A tryptophan sits on a strand of the target, a bacterial DUF3127 domain-containing protein, in a site that it shares with phenylalanines, basic residues and small polar side chains. A 64-residue minibinder was modelled against this site. No affinity experiments lie behind what follows; structures and outcomes alike are predictions.

Target sequence: MSFEVEGKLHKIFPAENKSGSFQAREFVIEVESGQYPQMVKFQLVQDRCGLIDDYSEGDMIKVHFDLRGREWQGKYFTNLNAWRLDRPSKAEKSAAPSTAADDDGSFPTTSDERTTAASSKDMDDLPF

Starting binder: SEYYSEDELTEEEQQVFFSYAMERYYEERRRVGGPLSEAEFDRIFRAVLREYLRDVRRRRAAAQ

Structure prediction before any mutation:
Amino acid sequence: MSFEVEGKLHKIFPAENKSGSFQAREFVIEVESGQYPQMVKFQLVQDRCGLIDDYSEGDMIKVHFDLRGREWQGKYFTNLNAWRLDRPSKAEKSAAPSTAADDDGSFPTTSDERTTAASSKDMDDLPF
Amino acid sequence: SEYYSEDELTEEEQQVFFSYAMERYYEERRRVGGPLSEAEFDRIFRAVLREYLRDVRRRRAAAQ
Repeated sequence: MSFEVEGKLHKIFPAENKSGSFQAREFVIEVESGQYPQMVKFQLVQDRCGLIDDYSEGDMIKVHFDLRGREWQGKYFTNLNAWRLDRPSKAEKSAAPSTAADDDGSFPTTSDERTTAASSKDMDDLPF
Repeated sequence: SEYYSEDELTEEEQQVFFSYAMERYYEERRRVGGPLSEAEFDRIFRAVLREYLRDVRRRRAAAQ
């Protein structure tokens, strides 16, 4: 099962050999969620520890991760196991031909006097 | 050496054990190309627990 989330890279910890040939590296992103940001910790393991080498604290990143969870001997374990990091995509491809900006959006503006201009109904054709 | 129990590990160490065991488990799933039985899962976890406990005991001794 695979998930992805975007957030601001908040803390990067050093890679450590945790046991024998097992290497792990943790990092934390800040995810906006309602009123309070969530500090979400992820783990990179083995050769994936280097995926974060090209990023710095403060960068916006997209984290692709698995939920790794299991019960074993009556205990429940959960890790967010990151396996790919990307920079978030931006919509710059609208550099397509839109003709120049103003071409068909030339509505004069407004100043506020057109405040009664129709605005389209933008919500709620669905209930929530 | 003798008895291997996750009760000897701190909560943080148990999380490390889990991460290590899950990585070994997924390596084996990839090698065999499909899901593993509960017995295979348990065998992998017990093997990793034994290996990890030896490392933890060694680190604790070295920190004295």

The binder's first helix lay across the target's strands, while its second reached target Trp72 and, farther along, target Asn17 to Gly20. Every change below was made in the binder, and each variant was compared with the working design, the best one up to that point.

The first variant combined F18I and F45V. Binder Phe18, on the first helix, lay against target Arg68, Gly69, Arg70, Phe77, Thr78 and Asn79, while Phe45, on the second, touched target Trp72. Binding was expected to be on par with that of the starting design, which was retained. Ile18 met target Trp72 and Phe77, and Val45 made no lasting contact. The binder shifted, and new contacts elsewhere may have offset the loss of the rings.

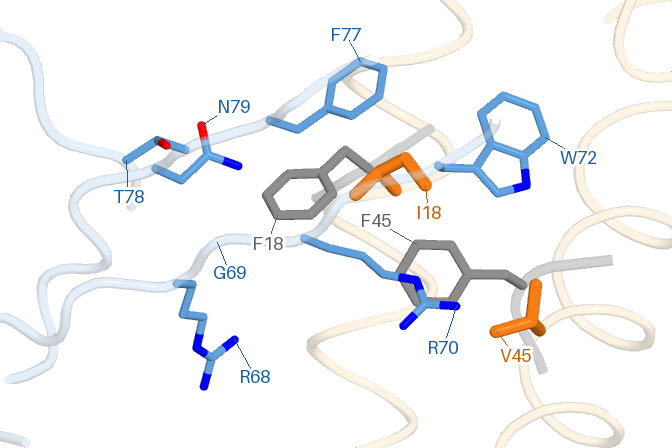
F18I and F45V near target Arg70, Trp72 and Phe77, with old side chains gray, new ones orange and target residues blue. Each close-up shows one of several predicted models, with close polar atoms joined by dashes; the description keeps to bonds found in a majority of the models.

F18Y, S19K and Y20L altered consecutive first-helix residues. Beside Phe18, binder Ser19 touched target Phe22 and hydrogen-bonded to Gln43 and Asn79, while binder Tyr20 rested on target Ser19 and Phe22. Against the working design, this variant ranked far lower for predicted binding and was dropped. It could not be placed reliably on the target, so no contacts explained the result.

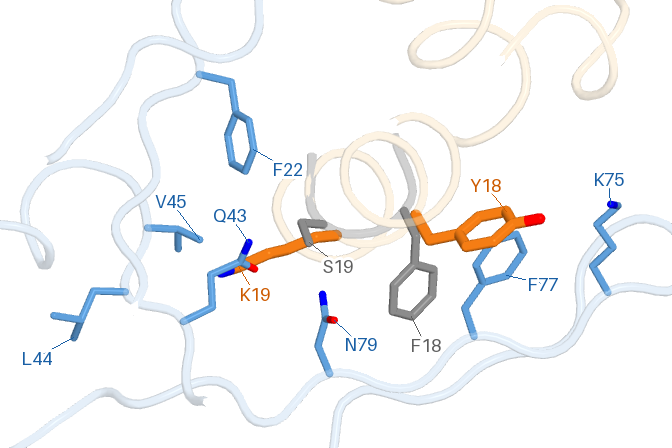
F18Y and S19K laid onto the earlier design's pose, near target Phe22, Gln43, Phe77 and Asn79.

Next came F17W and Y26E, also in the first helix, where Phe17 touched target Trp72 and Tyr26 touched target Arg68. This binder was predicted to bind more strongly and became the working design. Trp17 still met Trp72, whereas Glu26 only grazed Arg68. A broader ring may suit the target's tryptophan, and an acid its basic surroundings, but neither change was tested alone.

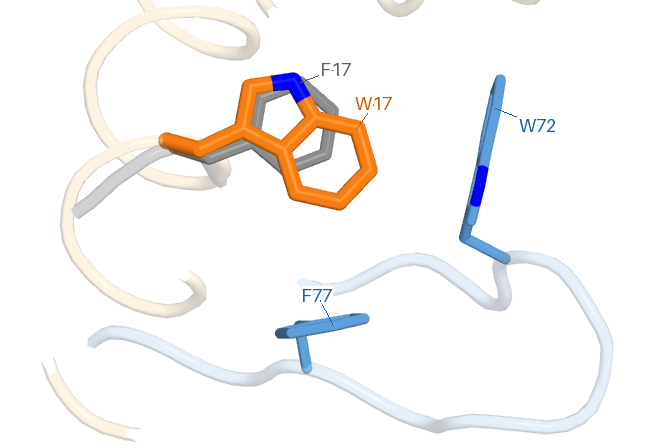
F17W beside target Trp72 and Phe77.

V16I and Y52H changed both helices. Val16 touched target Lys18 and Phe22, and Tyr52 scarcely reached target Lys18 and Ser19. The pair was predicted to favor complex formation and was carried forward. Ile16 stayed on Lys18, while His52 lay against target Ser19 and hydrogen-bonded to it. The compact imidazole plausibly fitted that small hydroxyl better, although the isoleucine or a new bond from binder Glu6 to target Gln73 could also have contributed.

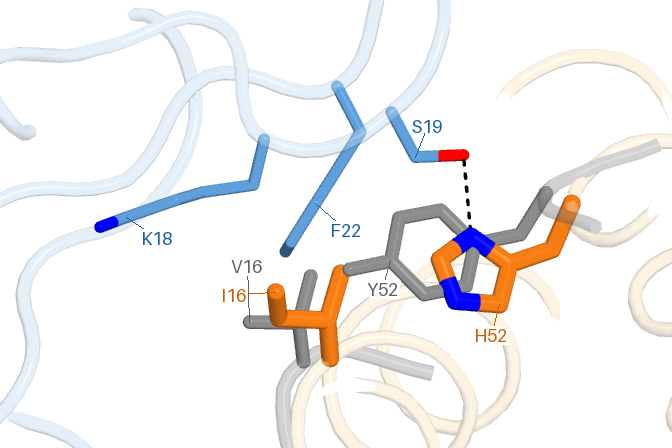
V16I and Y52H with target Lys18, Ser19 and Phe22.

S19A and D55A removed the binder hydroxyl that bonded to target Gln43 and Asn79, and a second-helix carboxylate that touched target Ser19 and bonded to the Gly20 backbone. Binding was expected to be much weaker than the working design's, and neither change was kept. Ala19 retained only the contact with target Phe22, and Ala55 hardly reached its former partners. Alanine's methyl group cannot hydrogen-bond, which probably accounted for the cost.

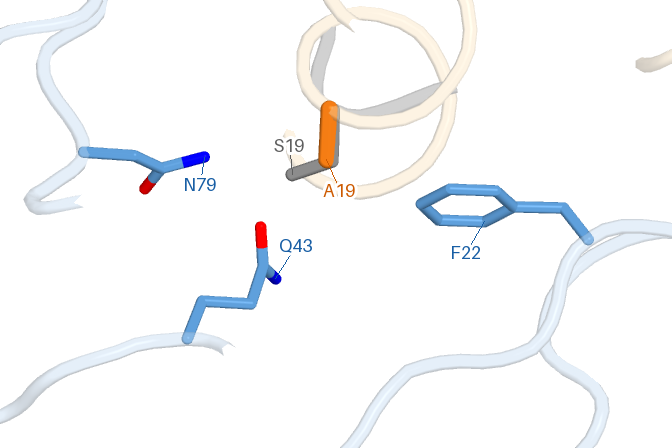
Binder S19A with target Phe22, Gln43 and Asn79.

I16T and F18L replaced the isoleucine on target Lys18 and the ring spanning target Arg68 to Arg70 and Phe77 to Asn79. Benchmarked against the working design, the variant ranked far lower for computed binding and was discarded. Thr16 still touched Lys18, but Leu18 reached only Phe77. Lost coverage was the likely cause, here without the repositioning that had accompanied isoleucine at position 18.

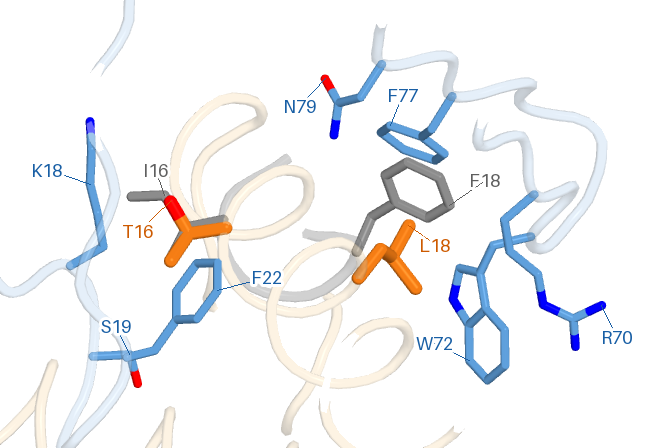
F18L and I16T among target Lys18, Arg70, Phe77 and Asn79.

S19T and R59Y were evaluated together. Binder Ser19 bridged target Gln43 and Asn79, and Arg59, late in the second helix, bonded to the backbone of target Asn17. This binder was modelled as binding far more weakly, so the working design stood. Thr19 kept the bond to Gln43 but not to Asn79, and Tyr59 found no stable partner. Threonine's extra methyl may have hindered the bridge, though the lost arginine bond could also have mattered.

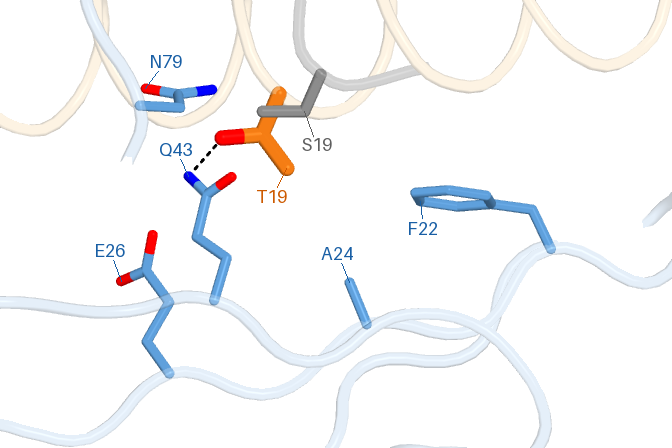
Binder S19T near target Phe22, Gln43 and Asn79.

E6L and I16D exchanged polar and nonpolar character at two sites. Glu6, in the binder's opening loop, hydrogen-bonded to target Trp72 and Gln73, and Ile16 lay on target Lys18. The changes were predicted to leave complex formation about the same and were not adopted. Leu6 rested against Trp72, and Asp16 formed a salt bridge with Lys18. Gains and losses perhaps cancelled, since burying charges costs solvation.

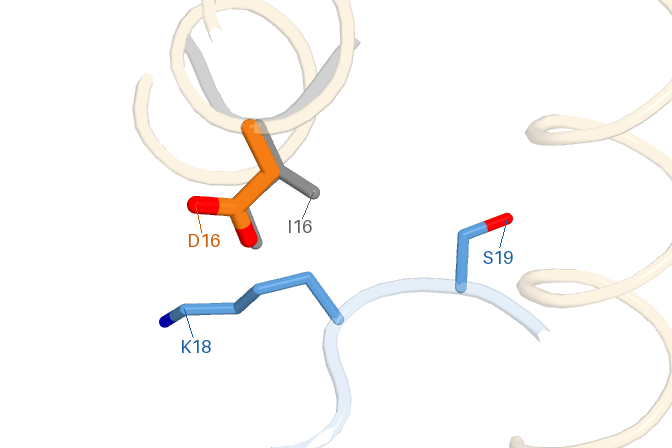
I16D beside target Lys18 and Ser19.

W17L and R46W replaced two residues, one on each helix, that leaned on target Trp72. For this variant, binding was expected to be weaker, and the working design remained. Leu17 still touched Trp72, but Trp46 made no persistent contact. The new indole apparently did not make up for the surface surrendered at the two positions.

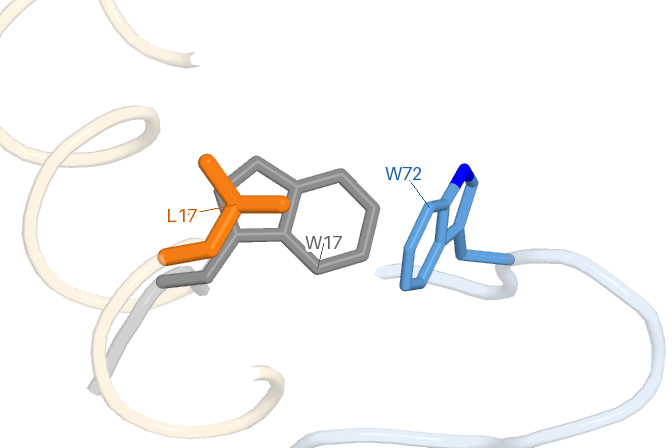
W17L against target Trp72.

F45E, R46W and R59E all fell in the second helix, where Phe45 and Arg46 touched target Trp72 and Arg59 bonded to target Asn17. The variant ranked far below the working design for predicted binding and was set aside. Glu45 gained a salt bridge to target Arg70 and a hydrogen bond to Trp72, while Trp46 and Glu59 had no regular partners. The new polar interactions seemingly could not repay the lost packing and backbone bond.

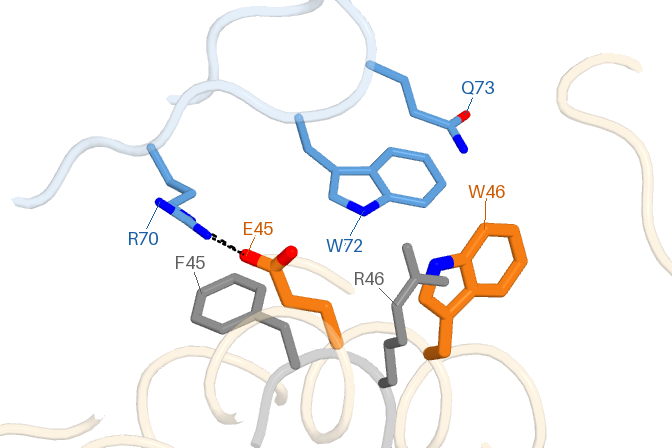
F45E and R46W with target Arg70, Trp72 and Gln73.

F18Y and M22V added a hydroxyl to the binder's strand-spanning ring and shortened the first-helix methionine that lay on target Arg68. This binder was predicted to bind far more weakly and was not kept. No dependable model of the complex emerged, leaving the cause uncertain. Both variants carrying Tyr18 had behaved this way, hinting that the hydroxyl lacked room, but neither isolated it.

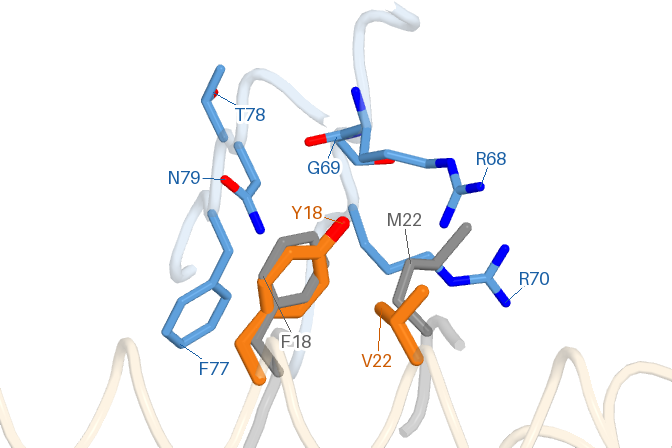
F18Y and M22V with target Arg68, Arg70, Phe77 and Asn79.

E6I, T10D and A39E followed. Binder Glu6 bonded to target Trp72 and Gln73, whereas Thr10 in the loop and Ala39 in the second helix had no consistent target contact. Together the changes were predicted to favor complex formation, and the variant became the working design. Ile6 nestled against target Trp72 and Phe77, binder Trp17 also reached Phe77, and binder Gln15 bonded to the backbone of target Thr78. Fuller nonpolar cover of the rings may have helped. Asp10 and Glu39 stayed off the interface, though their charge could have complemented the basic site.

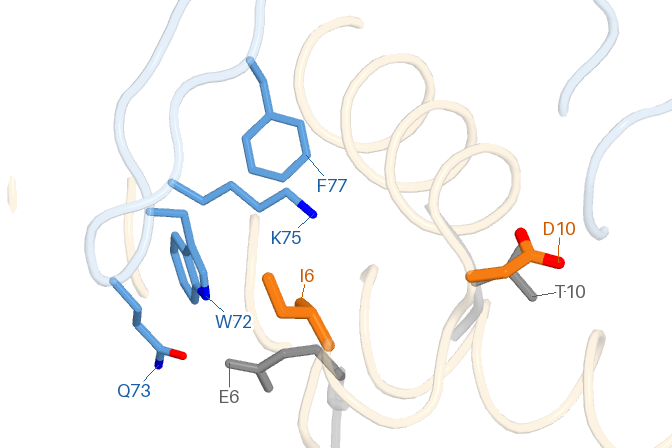
E6I and T10D with target Trp72, Gln73, Lys75 and Phe77.

F45Y and H52F altered the ring on target Trp72 and the histidine bonded to target Ser19. Binding was expected to be far weaker than the working design's, and the pair was dropped. The binder's placement was too uncertain for contacts to explain this. Phenylalanine cannot supply histidine's hydrogen bond, but the added hydroxyl at position 45 might equally have interfered.

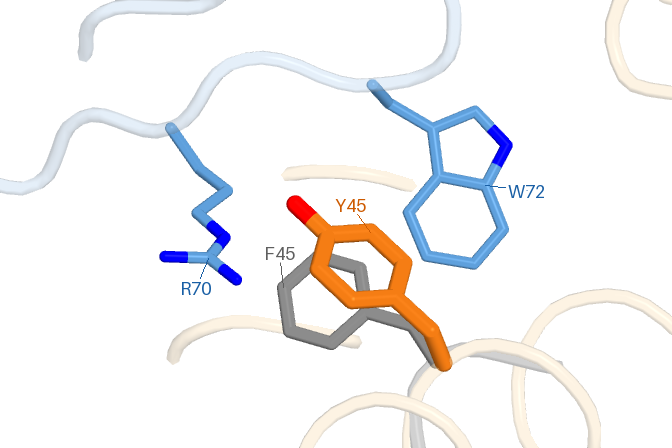
F45Y laid onto the earlier design's pose, beside target Arg70 and Trp72.

Q14Y was paired with D42M. Gln14, on the first helix, hydrogen-bonded to target Lys75 and touched Phe77; Asp42, on the second, touched target Trp72. Compared with the working design, the variant ranked much lower for modelled binding and was rejected. Both new side chains packed against the same partners, but the Lys75 bond vanished, as did contacts from binder Gln15 and Phe18 to target Thr78. The bulkier residues may have unsettled their neighbours.

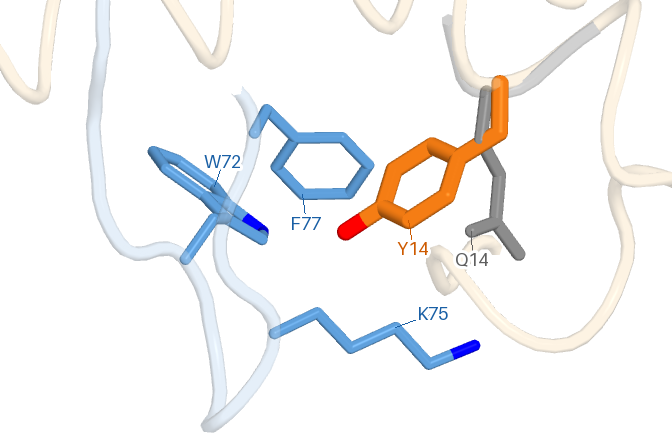
Q14Y near target Trp72, Lys75 and Phe77.

E23N, E26R and F45V were evaluated next. Glu23, on the first helix, touched target Val45 and formed salt bridges with Arg48 and Arg68; binder Glu26 grazed target Arg68, and Phe45 met target Trp72. This binder was computed to bind far more weakly and was discarded. In a shifted pose, Asn23 touched target Phe22, Val45 still met Trp72, and Arg26 approached the like charge of Arg68. Losing salt bridges while adding repulsion probably hurt.

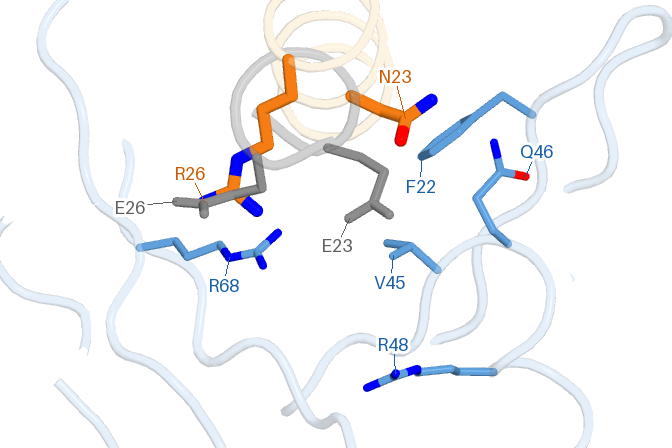
E23N and E26R with target Phe22, Val45, Arg48 and Arg68.

I6V and S19F shortened the residue on target Trp72 and Phe77 and enlarged the serine bridging target Gln43 and Asn79. The changes were predicted to disfavor complex formation strongly and were not retained. Val6 only brushed Trp72. Phe19 touched target Phe22, Ala24, Gln43, Val45 and Asn79, but the serine's hydrogen bonds were gone, along with the bridge from binder Glu23 to target Arg48. Wider contact was apparently no substitute for a specific fit.

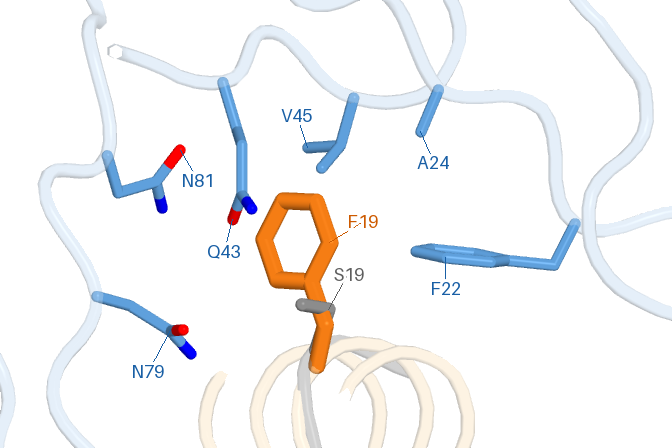
Binder S19F among target Phe22, Ala24, Gln43, Val45 and Asn79.

F18D and E23I replaced the ring lying across the target's strands and the glutamate paired with target Arg48 and Arg68. Expected binding was far weaker, and the working design was unchanged. Asp18 formed a salt bridge with target Arg70 and touched Phe77, while Ile23 met target Phe22, Val45 and Gln46. Each found chemically reasonable partners, but these likely offered less than the broad packing and charge pairing they displaced.

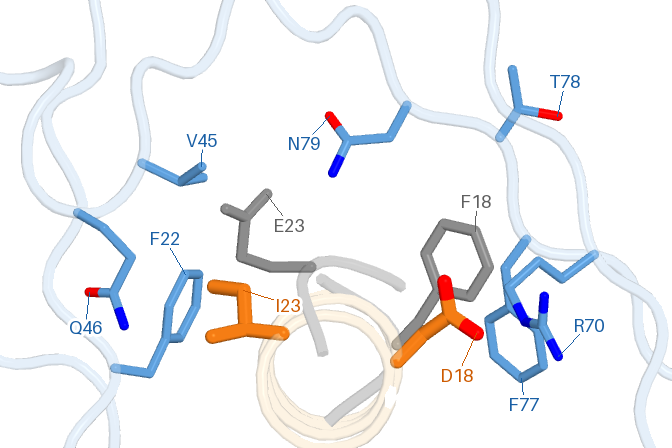
F18D and E23I with target Phe22, Val45, Gln46, Arg70 and Phe77.

Y20Q, F45D and R46K changed the tyrosine on target Ser19 and Phe22 and two second-helix residues on target Trp72. Against the working design, the variant ranked far lower for predicted binding and was not adopted. Gln20 hydrogen-bonded to target Ser19 and still touched Phe22, Asp45 paired with target Arg70 while touching Trp72, and Lys46 lost contact. As with Glu45 earlier, a new salt bridge seemingly failed to offset reduced packing.

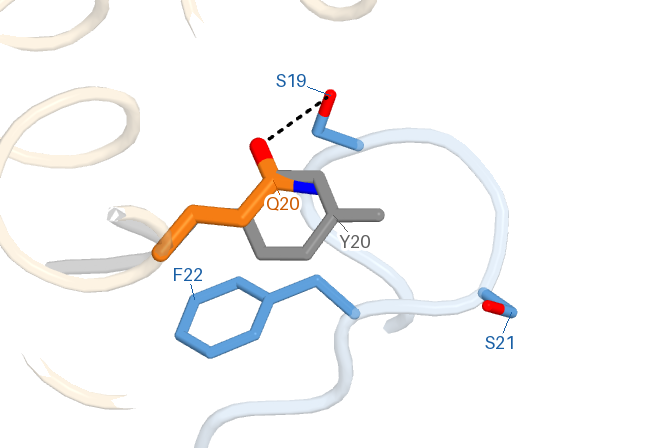
Y20Q beside target Ser19, Ser21 and Phe22.

The best design overall carried E6I, T10D, V16I, F17W, Y26E, A39E and Y52H. It ranked far above the start for predicted binding, with a confidently modelled interface.

Final binder: SEYYSIDELDEEEQQIWFSYAMERYEEERRRVGGPLSEEEFDRIFRAVLREHLRDVRRRRAAAQ

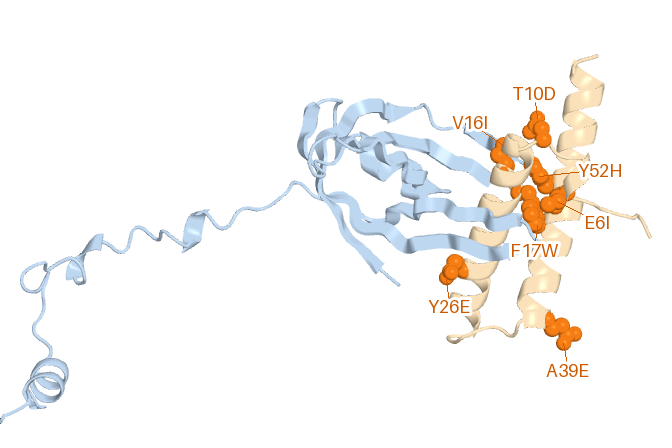
The whole final complex, with the target pale blue, the binder pale orange and side chains that differ from the start as orange spheres.

The predictions favored a binder that surrounded target Trp72 and Phe77 with nonpolar surface, supplied by Ile6, Trp17, Phe41 and Phe45, and laid Phe18 across the strands. They also favored well-placed polar groups: a small Ser19 bridging target Gln43 and Asn79, an acidic Glu23 between target Arg48 and Arg68, Gln14 at target Lys75, and His52, Asp55 and Arg59 along target Asn17 to Gly20. Binder position 16 appeared more tolerant, meeting target Lys18 with either isoleucine or aspartate.

Because changes came in groups, individual preferences remained inferences. With that caution, the predictions argued against replacing binder Ser19 or Glu23, adding hydroxyls or acids at positions 18 and 45, or bringing more positive charge toward target Arg68. Smaller aliphatic residues at 18 and 45 broke even only when introduced together, in a shifted pose. Variants that traded established packing or hydrogen bonds at these central positions for new contacts generally fared worse.